Target, Group 1 truncated hemoglobin: MMTRWLRYSLLCVLTLSACATTQPRQTLYEELGGQPGIEALVETMLSRIADDPRIVEHFARVNIVMLNERLVQKFCHVADGPCPDTAKSMAQAHQHMAIREDDFNALVEDLNWAMDQRNIPRRTQNRLLARLAAMHGEIVNH

Starting binder: MLKEDVKEFLKDSGASEKLKKEIEKEAEKVEKLAEKKGKPEVLNFVAFQIPRIGAYLGDEEGEEEVLDFLKEVEKELQ

Backbone model:
Amino acid sequence: MMTRWLRYSLLCVLTLSACATTQPRQTLYEELGGQPGIEALVETMLSRIADDPRIVEHFARVNIVMLNERLVQKFCHVADGPCPDTAKSMAQAHQHMAIREDDFNALVEDLNWAMDQRNIPRRTQNRLLARLAAMHGEIVNH
Amino acid sequence: MLKEDVKEFLKDSGASEKLKKEIEKEAEKVEKLAEKKGKPEVLNFVAFQIPRIGAYLGDEEGEEEVLDFLKEVEKELQ
């Protein structure tokens, strides 16, 4: 009976050692889970937008496949992923998708929801939000 | 003013006065930097996010997250 409790104590000690590891600094792309993580985040965000009566009508004429691809590319670029700057593509997207200041805020709320659903750590969420804030004028329709 | 938006967020907070002052100071830094860089639109976005970030974790933890967010925005504006 005593030996079984000692075995449990030894296992607990081993697991505690594994929790002490400090990870090196990661790119935001890596913290979001790379391409698959960003794709899942965008899919979750678009699913939320589809159920968001505040903004769904602004996307009624948008090709959802094209929107998905452009959001994935944008988040990849913003996160320092292996994606080129798509400034030229964003100009074309503005003709198909009119994003005003109020629409941007609603999109960010749906993004916040999606990041929570994907269990993205708060620090990682704040890093993405901070970069989107710095690029606010590029996203809002001019 | 972003500093005023931060004061409103902190109005009923149970966080220490030291933490509240640190958050207000960082908000002022972000405001000055956004104006210097010609990006005043950043301030509306930041003010929009502060109540959401702060409310997610409750009082003190939410306020620490707001501080970290403001520091990240400051970093990205540079």

Nothing here rests on binding measurements; every structure and every effect is a prediction.

## Variant 1: positions 65 and 76

Swapping the binder's glutamate 65 to valine and glutamate 76 to arginine was predicted to destabilize the complex severely. In the starting design, which served as the reference, both sat on helix 4. Glu65 lay against target Arg122 and hydrogen-bonded to Asn126, while Glu76 formed a salt bridge with target Arg131. The variant could not be placed reliably, so its contacts were unknown. An arginine facing Arg131 would turn attraction into repulsion, though the valine may also have contributed.

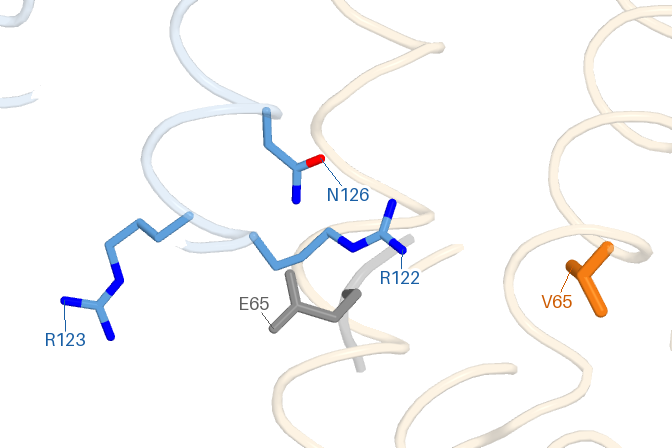
Glutamate 65 to valine, overlaid on the reference pose near Arg122, Arg123 and Asn126, with the old side chain gray, the new one orange and target residues blue. The close-ups each come from a single predicted structure, whose polar contacts are dashed; the discussion ignores those that don't recur across predictions.

## Variant 2: positions 45 and 52

With phenylalanine 45 changed to tyrosine and arginine 52 to asparagine, predicted binding was sharply reduced. Phe45, on binder helix 3, had nestled among target Phe104, Val108, Leu129, Ala133 and His136, a mostly nonpolar patch likely to suit a hydroxyl poorly. Arg52 had reached from a binder loop to hydrogen-bond with target Asn112 and Gln125 and pair with Asp116. Asparagine has neither that reach nor that charge, and no dependable binding mode emerged.

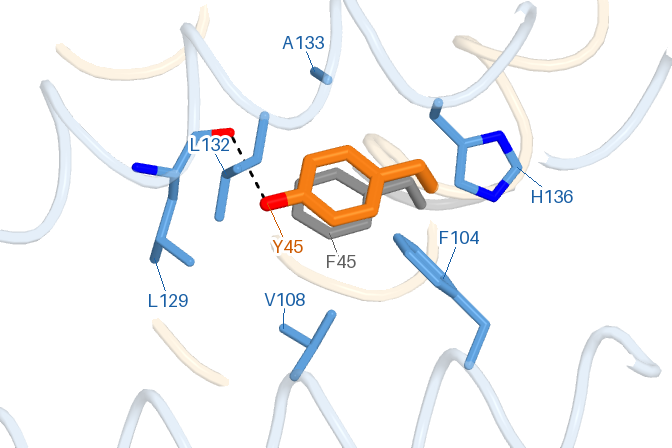
Phenylalanine 45 to tyrosine among target Phe104, Val108, Leu129, Ala133 and His136.

## Variant 3: positions 48 and 73

Phenylalanine 48 to leucine, together with valine 73 to tryptophan, scored far below the reference. Phe48 on helix 3 had covered target Asn105 and Glu109, and Val73 on helix 4 had rested on target Ala130. Leucine offers less surface, while tryptophan may have been too large for such a close approach. With the binder's position left uncertain, neither explanation could be checked.

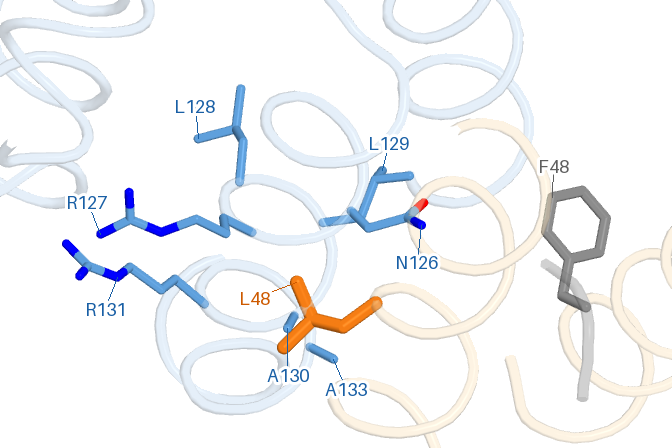
Phenylalanine 48 to leucine, overlaid on the reference pose, with target Asn126 through Arg131 and Ala133 drawn.

## Variant 4: positions 42 and 73

For valine 42 to isoleucine and valine 73 to isoleucine, the predicted effect was strongly negative. The binder's valines had met target Ala133 and Ala130, respectively. Each swap added just one carbon, yet the model no longer settled on a complex. Alanines let a partner helix come very close, so I suspect that at least one site had little room to spare.

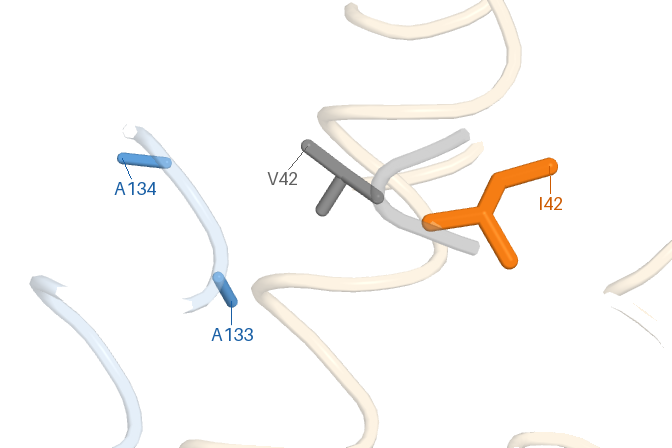
Valine 42 to isoleucine, superimposed on the reference pose beside target Ala133 and Ala134.

## Variant 5: positions 52 and 76

Arginine 52 to leucine and glutamate 76 to arginine gave a variant that scored well below the reference. The pair removed the binder's charged partners for both target Asp116 and Arg131, and leucine could not replace the hydrogen bonds to Asn112 and Gln125. Either loss might explain why no trustworthy arrangement was found.

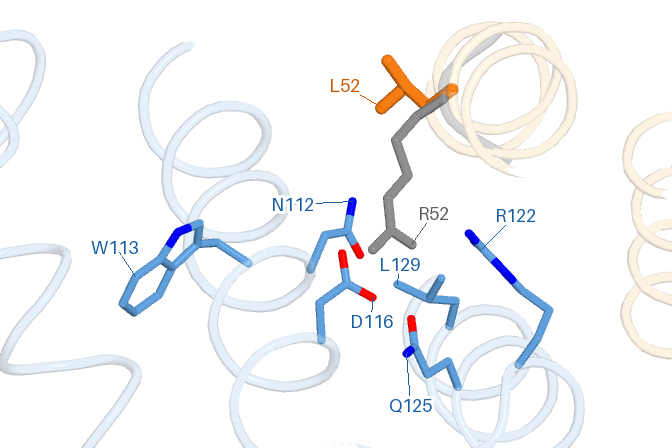
Arginine 52 to leucine, overlaid on the reference pose near target Asn112, Asp116, Arg122 and Gln125.

## Variant 6: positions 45 and 69

Changing phenylalanine 45 to tyrosine and phenylalanine 69 to tyrosine was predicted to destabilize the complex greatly. Phe69 on helix 4 had lain across target Asn126, Leu129 and Ala130, sharing Leu129 with the binder's Phe45. The variant's placement was unresolved. A buried hydroxyl gives up water and needs a new hydrogen-bond partner, which these largely nonpolar surfaces may not have offered.

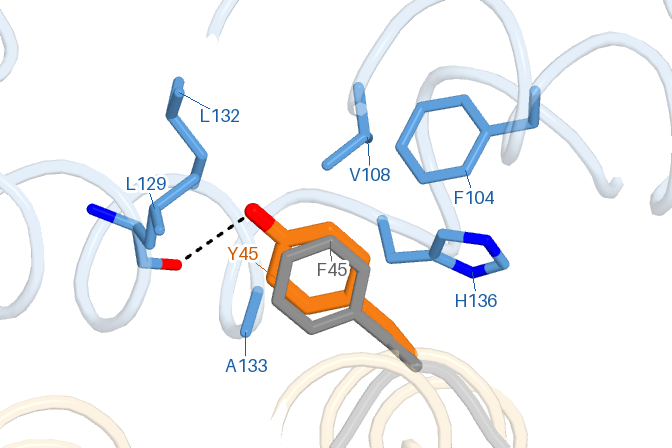
Phenylalanine 45 to tyrosine, with target Phe104, Val108, Leu129, Leu132, Ala133 and His136.

## Variant 7: positions 52 and 53

Predicted binding was reduced by arginine 52 to phenylalanine combined with isoleucine 53 to alanine. Phe52 lay against target Glu109 and Asn112 and made a backbone hydrogen bond with Arg122, but the salt bridge to Asp116 was gone. Next along the loop, Ala53 made a backbone hydrogen bond with target Asn126, which Ile53 had only grazed.

Elsewhere, the binder's Phe45 picked up target Leu132, while Tyr56 left Arg122 and Glu65 lost its bond to Asn126. The new contacts apparently did not make up for the old ones.

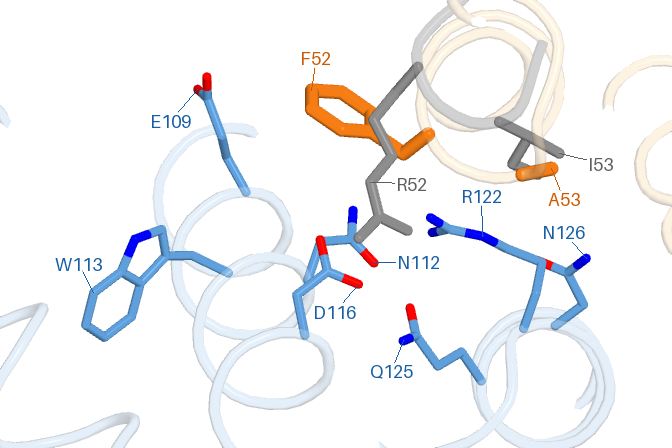
Arginine 52 to phenylalanine and isoleucine 53 to alanine near target Glu109, Asn112, Asp116, Arg122 and Asn126.

## Variant 8: positions 49 and 69

Glutamine 49 to leucine with phenylalanine 69 to histidine had a large negative predicted effect. Gln49 on helix 3 had hydrogen-bonded to target Asn112 and leaned on Leu129. Leucine could in principle keep the nonpolar contact, whereas histidine would bring polar atoms toward target Leu129 and Ala130. The histidine seemed the likelier culprit, but there was no reliable structure to confirm it.

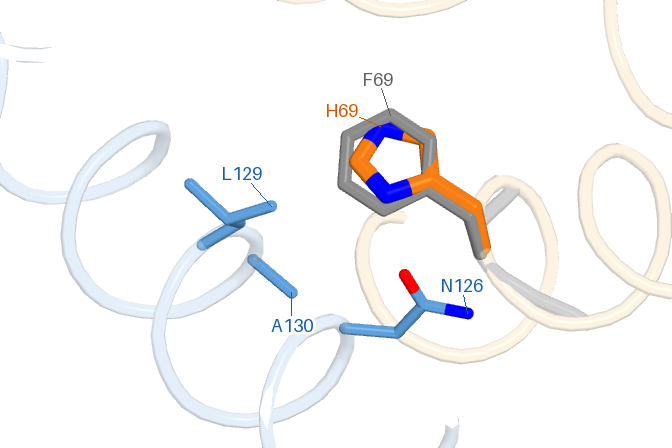
Phenylalanine 69 to histidine, superimposed on the reference pose by target Asn126, Leu129 and Ala130.

## Variant 9: positions 31 and 52

The variant carrying glutamate 31 to aspartate and arginine 52 to phenylalanine scored far below the reference. Glu31, on binder helix 2, had no lasting contact with the target. Phe52 again removed the charge facing target Asp116, but this time the docking became uncertain too. The contacts did not explain why it fared worse than variant 7.

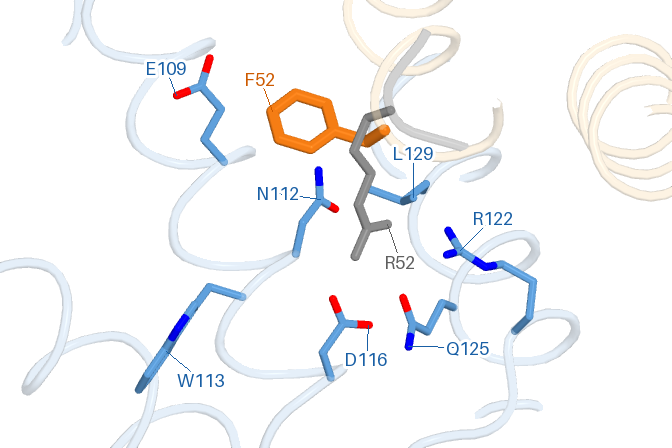
Arginine 52 to phenylalanine, overlaid on the reference pose near target Glu109, Asn112, Asp116 and Arg122.

## Variant 10: positions 45 and 49

Predicted binding fell steeply with phenylalanine 45 to tyrosine and glutamine 49 to phenylalanine, and no convincing complex remained. These binder residues sat a helical turn apart and both touched target Leu129, so enlarging them together may have crowded it. Tyr45 had now accompanied three different swaps with the same result, which made it suspect, although it was never tested alone.

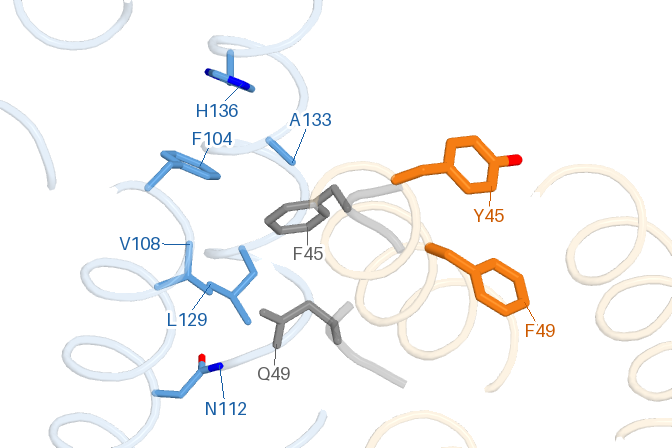
Phenylalanine 45 to tyrosine and glutamine 49 to phenylalanine against target Phe104, Val108, Asn112 and Leu129.

## Variant 11: positions 39 and 65

Lysine 39 to arginine and glutamate 65 to proline were together predicted to destabilize the complex. Arg39, in a binder loop, kept the lysine's hydrogen bond to the backbone of target Ala134. Pro65 only brushed target Arg122 and Asn126, giving up the glutamate's packing and hydrogen bond. That pointed toward the proline, which can also disturb a helix.

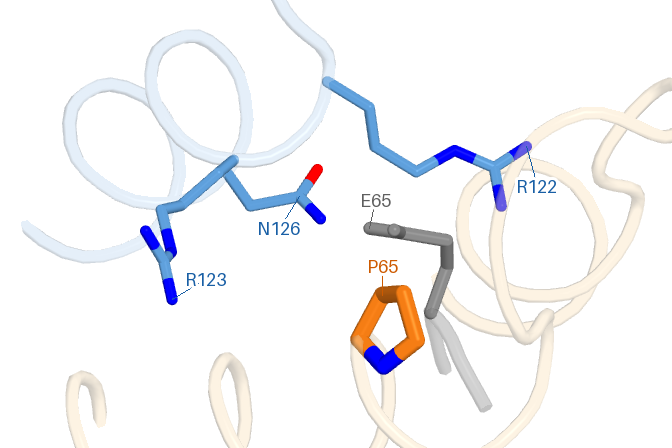
Glutamate 65 to proline beside target Arg122, Arg123 and Asn126.

## Variant 12: positions 41 and 69

The predicted effect of glutamate 41 to aspartate plus phenylalanine 69 to aspartate was heavily negative. Glu41 on helix 3 had rested against target His136, which a shorter side chain might miss. Asp69 would put a charge where a ring had covered target Leu129 and Ala130, probably the greater cost. The variant's own contacts could not be established.

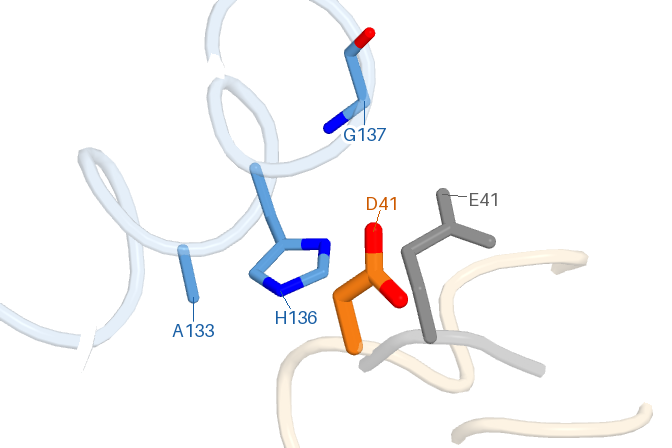
Glutamate 41 to aspartate near target Ala133, His136 and Gly137.

## Variant 13: positions 39 and 52

Swapping lysine 39 to phenylalanine and arginine 52 to threonine greatly reduced predicted binding and left the binder without a well-defined position. A phenyl ring cannot donate the lysine's hydrogen bond to target Ala134, and threonine is too short and uncharged to stand in for arginine at target Asp116. Both ends of helix 3 thus probably lost a polar anchor.

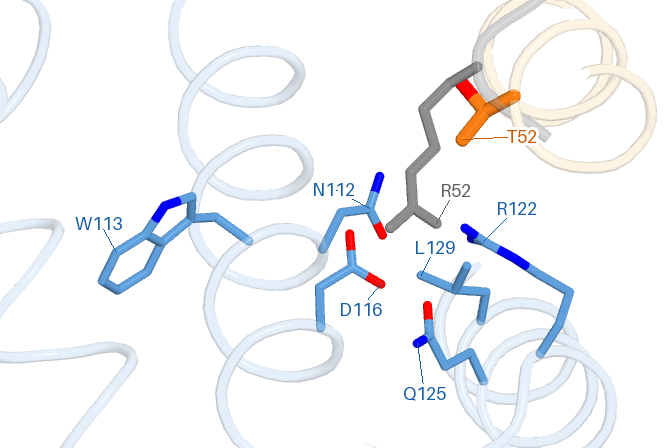
Arginine 52 to threonine near target Asn112, Asp116, Arg122 and Gln125.

## Variant 14: positions 53 and 65

Isoleucine 53 to methionine with glutamate 65 to histidine scored far above the reference. The local differences were modest. Met53, like the isoleucine, hardly reached target Asn126. His65 kept the contact with target Arg122, where a ring can stack against the flat guanidinium group, and made a backbone hydrogen bond with Asn126.

More happened nearby. The binder's Arg52 gave up its packing against target Asn112 and its salt bridge with Asp116, pairing with Glu109 instead and escaping the like charge of Arg122. Binder Asp68 also came against target Arg123. Relief of that repulsion may have helped, though neither swap could be credited alone. Both were carried forward in the new reference.

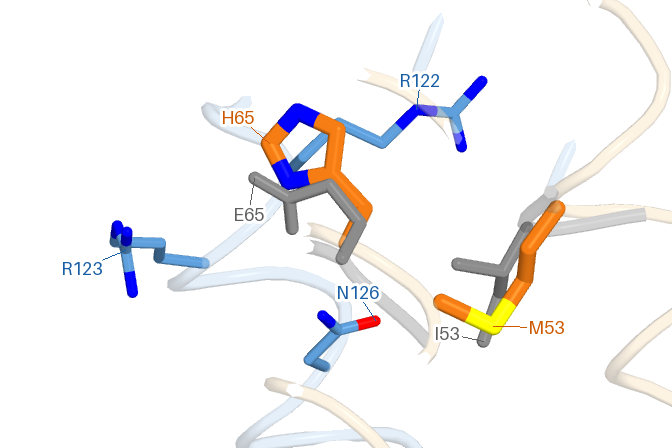
Glutamate 65 to histidine and isoleucine 53 to methionine beside target Arg122, Arg123 and Asn126.

## Variant 15: positions 52 and 72

On that background, arginine 52 to histidine and glutamate 72 to lysine were predicted to destabilize the complex markedly. Glu72 on helix 4 had formed a salt bridge with target Arg25 and lain against Asn126 and Arg127, a basic neighborhood likely to repel lysine. Histidine, short and mostly neutral, would be a poor partner for target Glu109. No credible binding mode was obtained, and the reference stood.

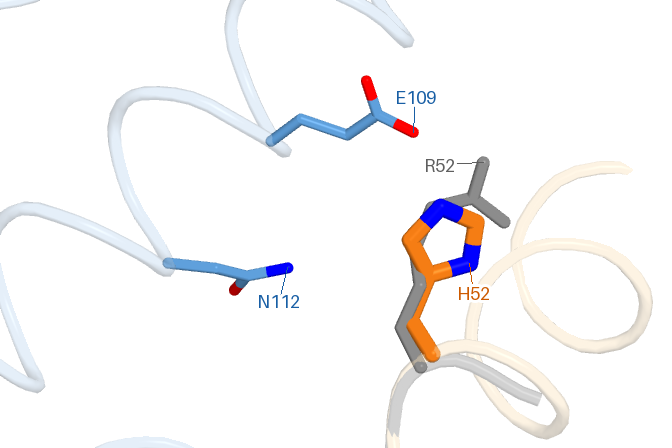
Arginine 52 to histidine, overlaid on the reference pose near target Glu109 and Asn112.

## Variant 16: positions 49 and 69

Predicted binding was improved by glutamine 49 to isoleucine together with phenylalanine 69 to leucine. Ile49 lost the hydrogen bond to target Asn112 but stayed on Leu129. Leu69 kept contact with target Asn126 while withdrawing from Leu129 and Ala130, and the binder's Met53 gained a backbone hydrogen bond with target Arg122.

The lost contacts made the gain hard to explain, but two aliphatic side chains may have let the binder settle more comfortably. Unlike the tyrosine, histidine and aspartate tried at 69, leucine was entirely nonpolar. Both swaps were kept.

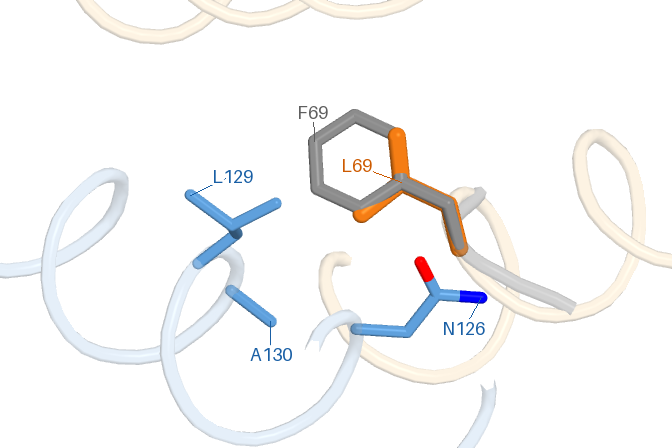
Phenylalanine 69 to leucine by target Asn126, Leu129 and Ala130.

## The resulting design

Variant 16 was the best overall. Carrying Ile49, Met53, His65 and Leu69, it scored far above the starting design, and its interface was predicted with confidence.

Final binder: MLKEDVKEFLKDSGASEKLKKEIEKEAEKVEKLAEKKGKPEVLNFVAFIIPRMGAYLGDEEGEEHVLDLLKEVEKELQ

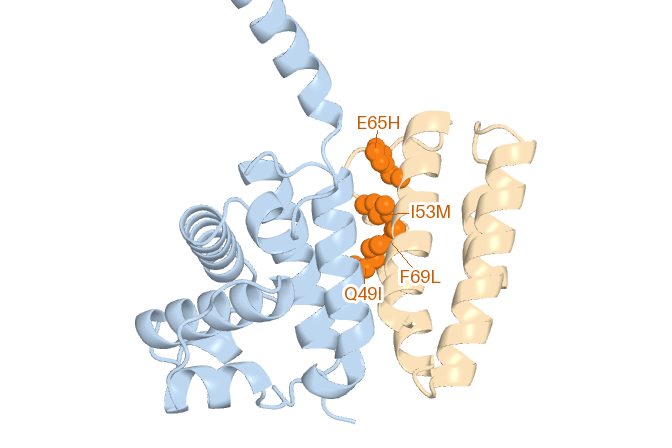
The whole final complex, with the target pale blue, the binder pale orange and the side chains that differ from the start as orange spheres.

## What the target wants

Because swaps always came in pairs, preferences at single positions remained inferences. The predictions favored a nonpolar center: binder Phe45 against target Phe104, Val108, Ala133 and His136, Phe48 over Asn105 and Glu109, and compact valines at 42 and 73 facing Ala133 and Ala130. Aliphatic residues did well at binder positions 49 and 69, against target Leu129 and Asn126.

Around that center, they favored arginine at binder position 52 for target Glu109, glutamates at 72 and 76 for Arg25 and Arg131, and a hydrogen-bond donor at 39 for the Ala134 backbone. Methionine 53 and histidine 65 suited target Arg122 as a pair. On this evidence, a design should avoid replacing Arg52, reversing the charge at 72 or 76, adding polar groups at 45 or 69, enlarging the two valines, or putting proline at 65.